Designing a nanobody against a DUF465 domain-containing protein

The target is a DUF465 domain-containing protein from Pseudomonadota, and the sequence used may be just one domain of it.

Target sequence: MSLEKQSELRQQLLLLQDEHRAIECTIDEEQLNPLPDQLLMQRHKRRKLQIKEQIVNIENKLLPDIIA

The binder is a nanobody of 122 residues, starting from: QVQLQESGGGLVQAGGSLRLSCAASGSTSSIYLMGWYRQAPGKEREFVATISRSGRAVYADSVKGRFTISRDNAKNTVYLQMNSLKPEDTAVYYCAVLEGYDVFSPSGYGYWGQGTQVTVSS

Computed backbone of the complex, before any changes:
Amino acid sequence: MSLEKQSELRQQLLLLQDEHRAIECTIDEEQLNPLPDQLLMQRHKRRKLQIKEQIVNIENKLLPDIIA
Amino acid sequence: QVQLQESGGGLVQAGGSLRLSCAASGSTSSIYLMGWYRQAPGKEREFVATISRSGRAVYADSVKGRFTISRDNAKNTVYLQMNSLKPEDTAVYYCAVLEGYDVFSPSGYGYWGQGTQVTVSS
């Protein structure tokens, strides 16, 4: 795997980690809504799981880190 | 369902600048990653830039240092500031919303605008 591919994976990882945190914030905010939109909430939760799966997949493709 | 509308394209001399805008409407509360792609005549659609809700951006190597992506979450609008334009930047520029996993592949994006033409003359 080339250094260019590793750099692309790391950039993608950072973006997806940001999206995961943003989805968590959106879910927390919607849970405070007295009349939450349940379909929107399900979409957010599904997206969160999809992003987490991809984060794990990318982490598995990166050059080995020393796991402490 | 999300609708995306690009604007700001046009004709500009090499070395010039343009600012593209993309306004999102519809179900915008589920929009997280937004980006720009471009397609020159006879070429495949090419990644340009993507930005997260928190403002983290990733750029294609061909545009780093010249293009800046930004967003206004309150307006559901993403911008592309294009400086030091080259004839090679001539393309239709598309706004897109990520719905899949692969930030660098068009197949990861579920919503696309109609595109805005950018033409850079020498």

The site is a helical surface that mixes nonpolar residues such as L15 and I23 with polar and charged ones such as Q12, D18, E19 and R47. All structures and binding effects here are computational predictions, not measurements. Numbering is sequential along each chain, with no antibody numbering scheme. Each step changes the nanobody and compares it with the parent, the best design so far. CDR1, CDR2 and CDR3 are the nanobody's binding loops.

1. What follows from S to G at position 30 in CDR1, with S to L at position 52 in CDR2? Result: A large predicted loss, with no dependable placement of the binder. S30 only grazes the target, but S52 hydrogen-bonds to target D18. Leucine cannot make that bond, a plausible cause, although the two changes are not separated.

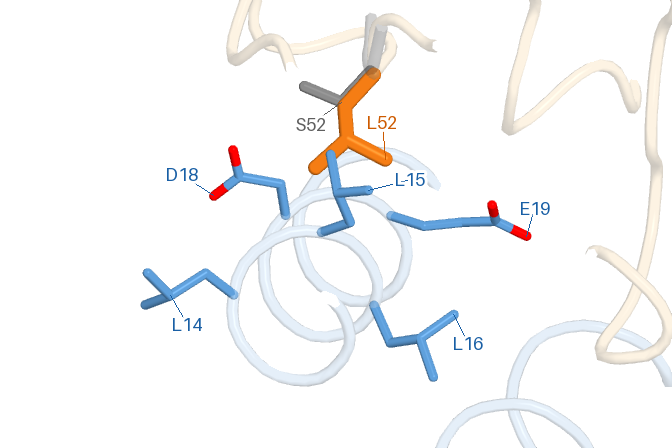
S to L at position 52, overlaid on the parent's pose near target L15, D18 and E19, with the old side chain gray, the new one orange and target residues blue. In every panel, a dashed line is a polar contact in that particular model; the text counts only contacts that most of the models share.

2. How does S to T at position 30 fare? Result: Predicted binding is about level, and the parent stays. Serine brushes target L40, R43 and H44, and threonine brushes L40 and H44. This edge position seems indifferent to an extra methyl group.

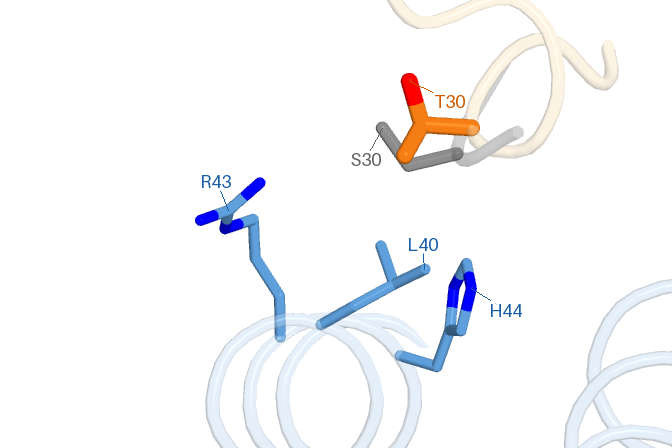
S to T at position 30, with target L40, R43 and H44.

3. What does Y to S at position 101 in CDR3 do? Result: The prediction is essentially unchanged, so the change is not kept. Tyrosine rests against target Q50 and Q54, while serine reaches only Q54. The ring apparently adds little in this parent.

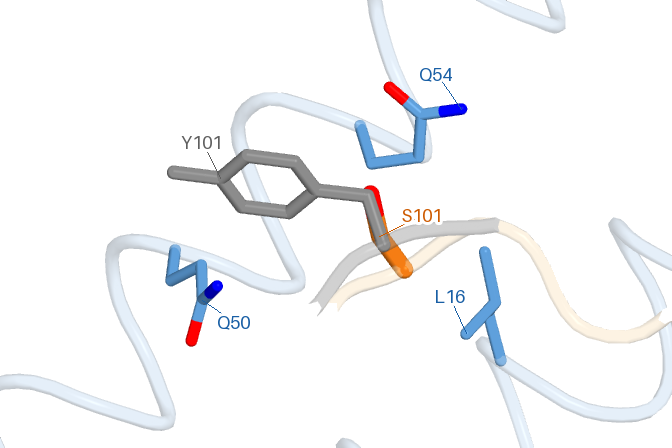
Y to S at position 101, with target L16, Q50 and Q54.

4. What about E to D at position 99 and F to T at position 104, both in CDR3? Result: The pair is computed to be unfavorable, and its pose is uncertain. In the parent, the E99 backbone bonds to target R47, and F104 lies against target E8 and Q12. Losing the broad ring may matter, but so may shortening the acid.

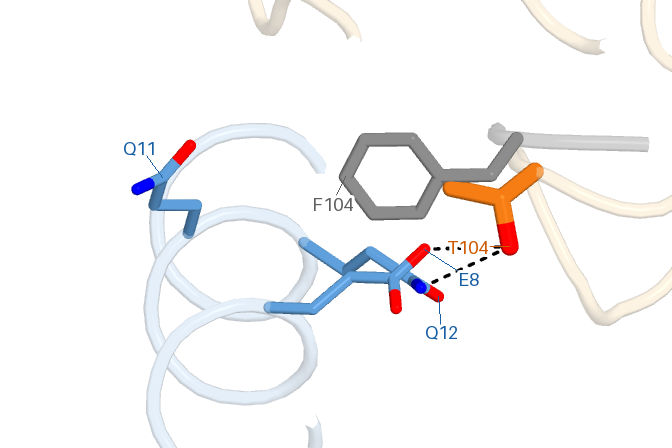
F to T at position 104, with target E8, Q11 and Q12.

5. How does V to L at position 58 in CDR2 compare? Result: It is predicted to bind about as well, and valine stays. Valine contacts target Q11 and L15, whereas leucine keeps only Q11. Either nonpolar side chain seems acceptable.

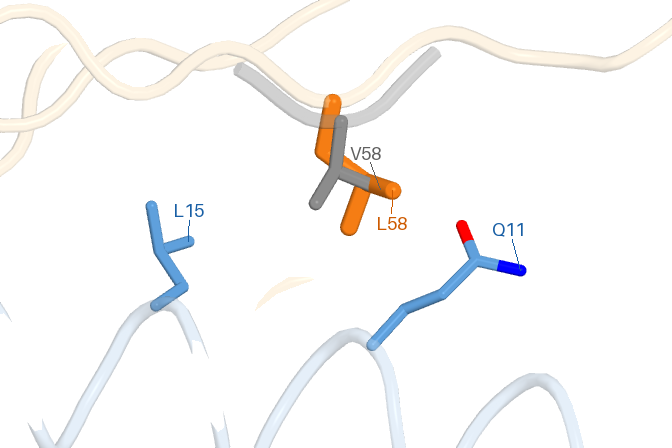
V to L at position 58, with target Q11 and L15.

6. What comes of G to M at position 100 and V to Y at position 103, in CDR3? Result: The variant falls far behind in the prediction and cannot be reliably placed. The parent's G100 and V103 make backbone hydrogen bonds to target R47 and Q12, respectively, and V103 also nestles against Q12 and L15. Two bulkier residues may keep the loop from lying so close.

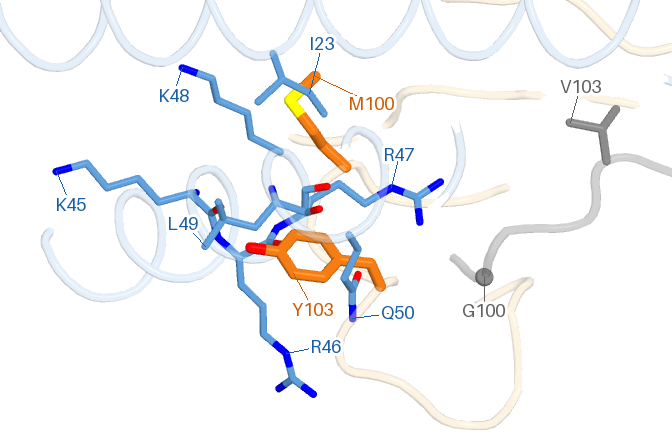
V to Y at position 103 and G to M at position 100, overlaid on the parent's pose, with target residues including I23, R47 and Q50.

7. And G to S at position 100 alone? Result: A predicted loss, with an unreliable pose. Since even serine is costly, the backbone bond to target R47 may depend on glycine's lack of a side chain or its unusual freedom to bend.

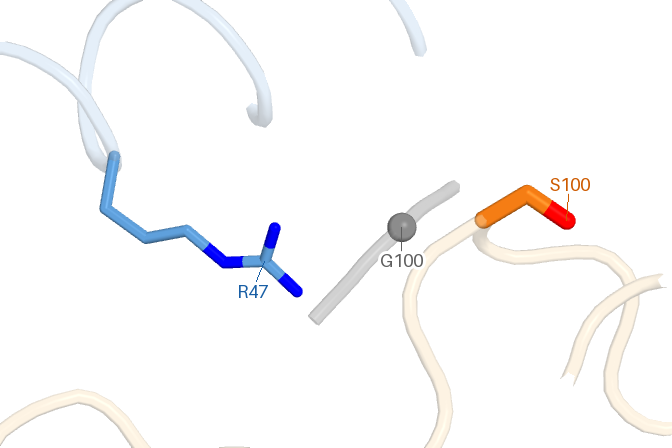
G to S at position 100, with target R47.

8. What happens with L to Y at position 33 in CDR1 and L to V at position 98 in CDR3? Result: The pair is predicted to bind worse, with no clear pose. L33 sits against target L15 and E19, while L98 only skims E19 and R47. Tyrosine may be too large for that spot, though valine could share the blame.

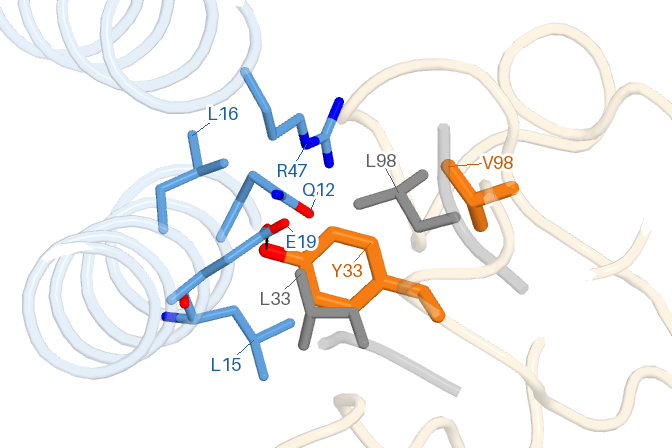
L to Y at position 33 and L to V at position 98, with target residues including L15, E19 and R47.

9. How do R to Y at position 56 in CDR2 and F to Q at position 104 fare? Result: They come out behind in the prediction, and the pose is doubtful. R56 lies along target L14 and L15 and forms a salt bridge with D18, which tyrosine cannot do. As in step 4, the F104 ring is also gone, so either change could be responsible.

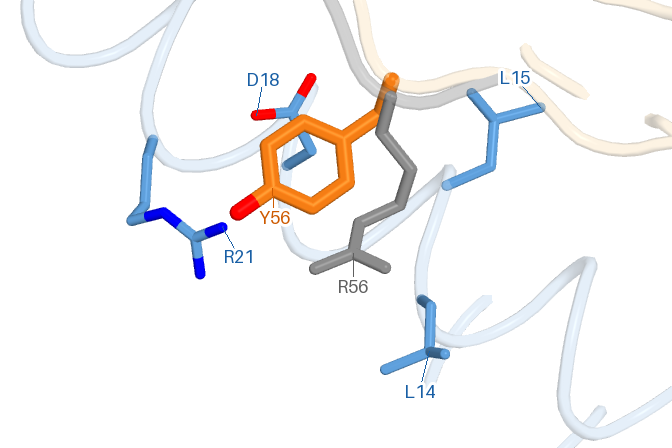
R to Y at position 56, with target L14, L15, D18 and R21.

10. What does R to K at position 56 do? Result: There is no appreciable predicted difference, and arginine remains. Lysine still touches target L15 and D18, but loses L14 and the salt bridge. That bridge therefore looks dispensable, at least with a long, positive side chain in place.

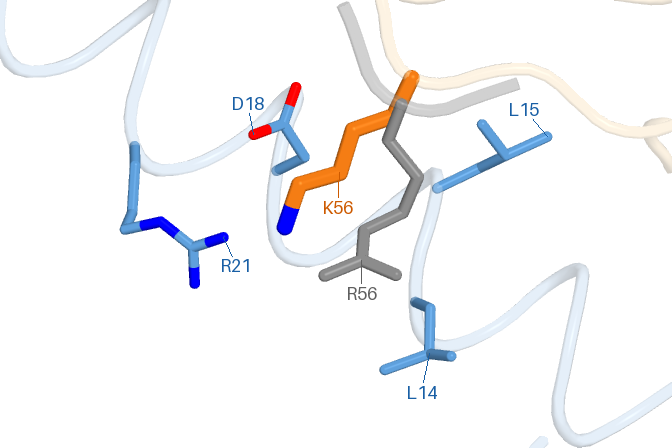
R to K at position 56, with target L14, L15, D18 and R21.

11. What follows from R to S at position 53 in CDR2, with V to I at position 103? Result: A predicted gain, and this becomes the parent. R53 hardly reaches target T26, whereas S53 hydrogen-bonds to target E19 through both backbone and side chain. I103 keeps valine's contacts with target Q12 and L15. The new bonds are an appealing explanation, but neither change is tested alone.

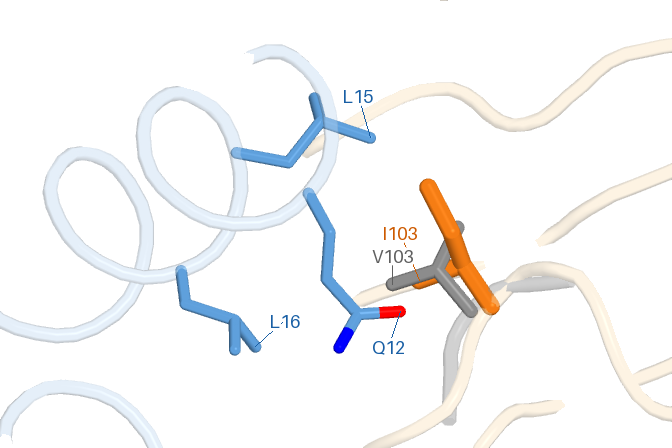
V to I at position 103, with target Q12, L15 and L16.

12. How does Y to S at position 101 fare in this parent? Result: It comes out ahead in the prediction and is kept. Here tyrosine contacts target L16, Q50 and Q54 and makes a backbone bond to Q12. Serine retains only Q54, but binder L98 gains a backbone bond to target R47, suggesting that the loop settles differently. The same change was neutral in step 3, so its value depends on the rest of the design.

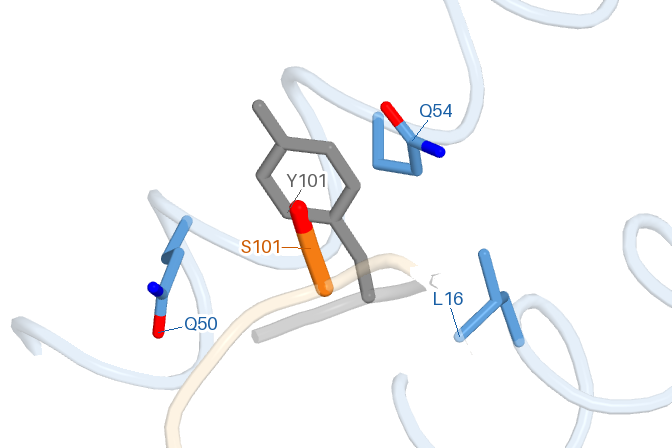
Y to S at position 101, with target L16, Q50 and Q54.

13. What about S to G at position 54 in CDR2? Result: The change is computed to be favorable and carries forward. Serine's hydrogen bond to target D18 disappears, and glycine only brushes D18 and A22. However, binder S52 now presses against D18, so a smaller, more flexible residue may let the loop fit more closely.

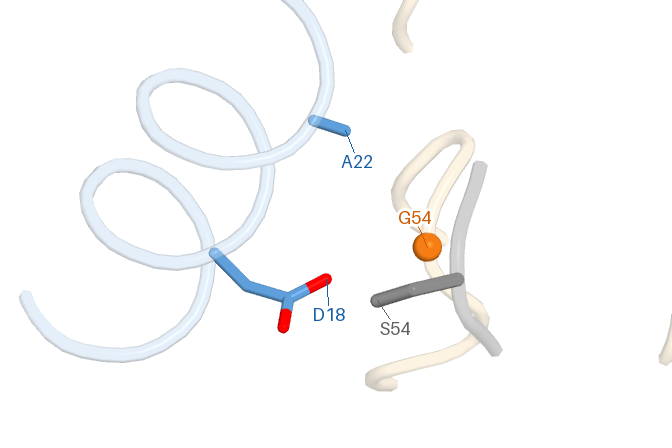
S to G at position 54, with target D18 and A22.

14. What comes of S to E at position 30, with G to A at position 55 in CDR2? Result: The variant is predicted to bind much worse. E30 gains a salt bridge with target R43, and A55 grazes target D18 just as glycine does. These contacts do not explain the loss. Alanine might strain the CDR2 turn, but that is not tested separately.

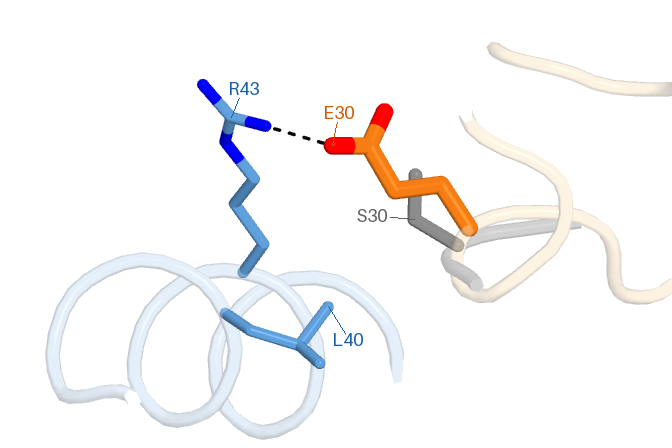
S to E at position 30, with target L40 and R43.

15. How do Y to F at position 32 in CDR1 and T to D at position 50 in CDR2 compare? Result: They are computed to be strongly unfavorable, leaving no trustworthy pose. Y32 touches target E19, I23, H44 and R47 and hydrogen-bonds to H44, and T50 touches target L15. Phenylalanine lacks the hydroxyl, while aspartate would put a charge beside a leucine. Either could be costly.

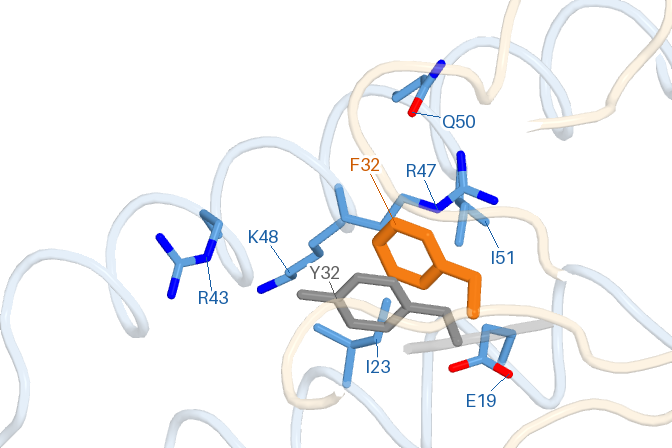
Y to F at position 32, overlaid on the parent's pose, with target residues including E19, I23 and R47.

16. What happens with S to T at position 30 and L to I at position 33? Result: The pair is predicted to bind better and becomes the parent. T30 has no lasting target contact, and I33 keeps leucine's contacts with target L15 and E19. Nearby, binder I31 settles against target I23 and T26, and binder G54 gains a backbone bond to D18. Binder S29 leaves target L40, and Y32 leaves E19 and I23. CDR1 appears to reseat, perhaps because of isoleucine, since threonine alone was neutral in an earlier parent.

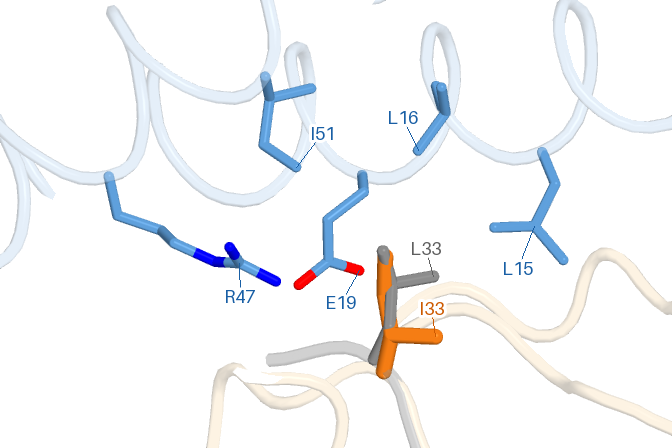
L to I at position 33, with target residues including L15, L16 and E19.

17. What do I to K at position 31 in CDR1 and V to K at position 58 do? Result: A large predicted loss, with the binder's placement unresolved. I31 covers target I23 and T26, and V58 covers Q11 and L15. Both changes bring charge to largely nonpolar contacts, a likely penalty that cannot be divided between them.

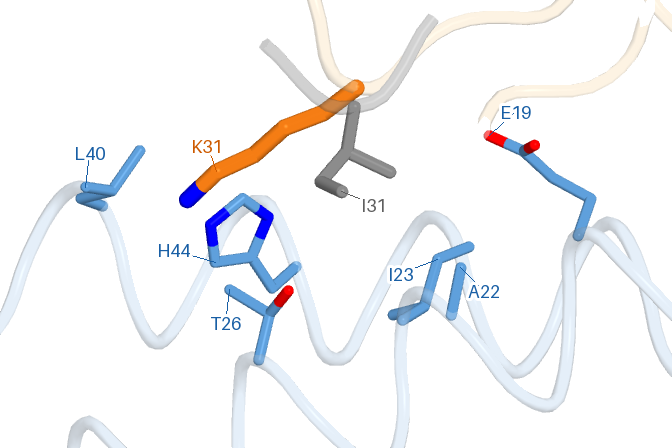
I to K at position 31, overlaid on the parent's pose, with target residues including A22, I23 and T26.

18. How does I to N at position 33 fare? Result: It comes out far behind in the prediction. Asparagine still touches target L15 and E19, and binder Y32 gains contact with E19 and R47. But binder I31 loses target T26, and E99 and G100 lose backbone bonds to target Q50 and R47, respectively. A polar amide seems a poor substitute for a nonpolar side chain beside L15.

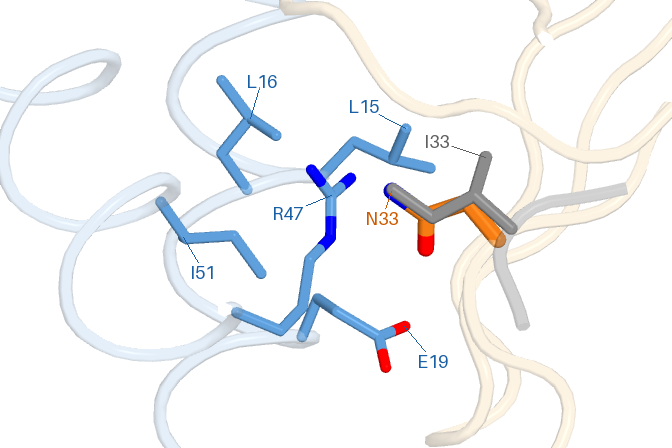
I to N at position 33, with target residues including L15, E19 and R47.

19. What follows from L to H at position 98? Result: The change is computed to be strongly unfavorable. Histidine keeps the backbone bond to target R47 and adds a side-chain bond, and binder Y32, G100 and I103 gain contacts too. Yet binder I31 loses target I23 and T26, and E99 loses its backbone bond to R47. The new interactions apparently do not compensate for the disturbed fit.

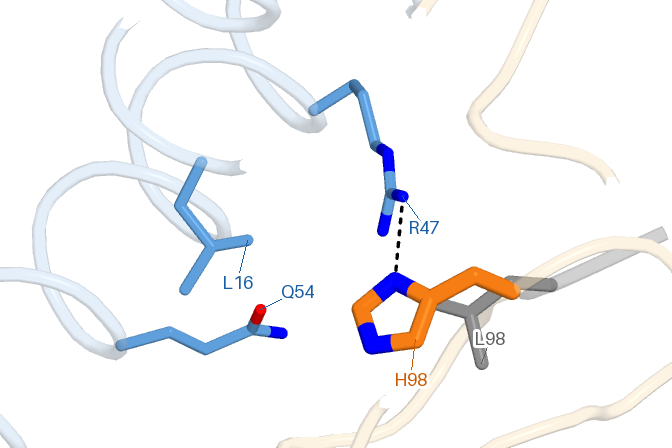
L to H at position 98, with target L16, R47 and Q54.

The best design is the one from step 16. It carries T30, I33, S53, G54, S101 and I103, has a confidently modelled interface, and is predicted to bind far better than the start.

Final sequence: QVQLQESGGGLVQAGGSLRLSCAASGSTSTIYIMGWYRQAPGKEREFVATISSGGRAVYADSVKGRFTISRDNAKNTVYLQMNSLKPEDTAVYYCAVLEGSDIFSPSGYGYWGQGTQVTVSS

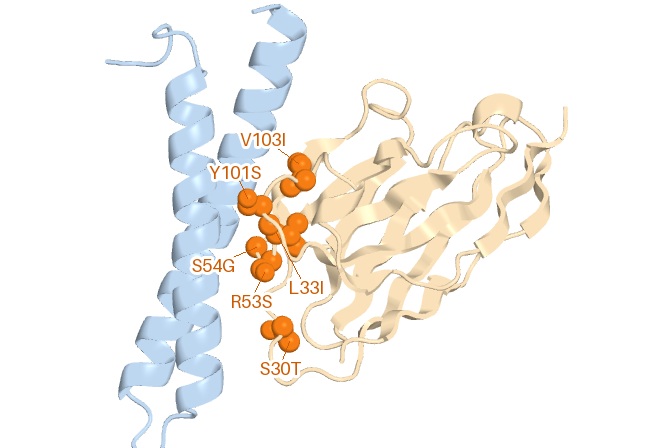
The final complex, with the target pale blue, the binder pale orange and side chains that differ from the start as orange spheres.

The predictions favor a nonpolar cover for target L15, built around binder I33, V58 and I103 with help from T50. Binder I31 covers target I23 and T26, and F104 rests against target E8 and Q12. At target D18 and E19, they favor small hydrogen-bonding residues: binder S52, S53 and G54. Arginine or lysine serves at position 56. Along target R47, the backbone of binder residues 98 to 100 supplies the bonds, with leucine preferred at 98, glycine at 100 and a small serine next door at 101.

The predictions argue against asparagine at 33, histidine at 98 and a side chain at 100. Less certainly, because the changes came in pairs, they discourage charges at 31, 50 and 58, bulky replacements at 33, 52 and 103, and loss of the ring at 104. An added salt bridge or hydrogen bond is no guarantee of a predicted gain, especially when neighboring contacts are lost.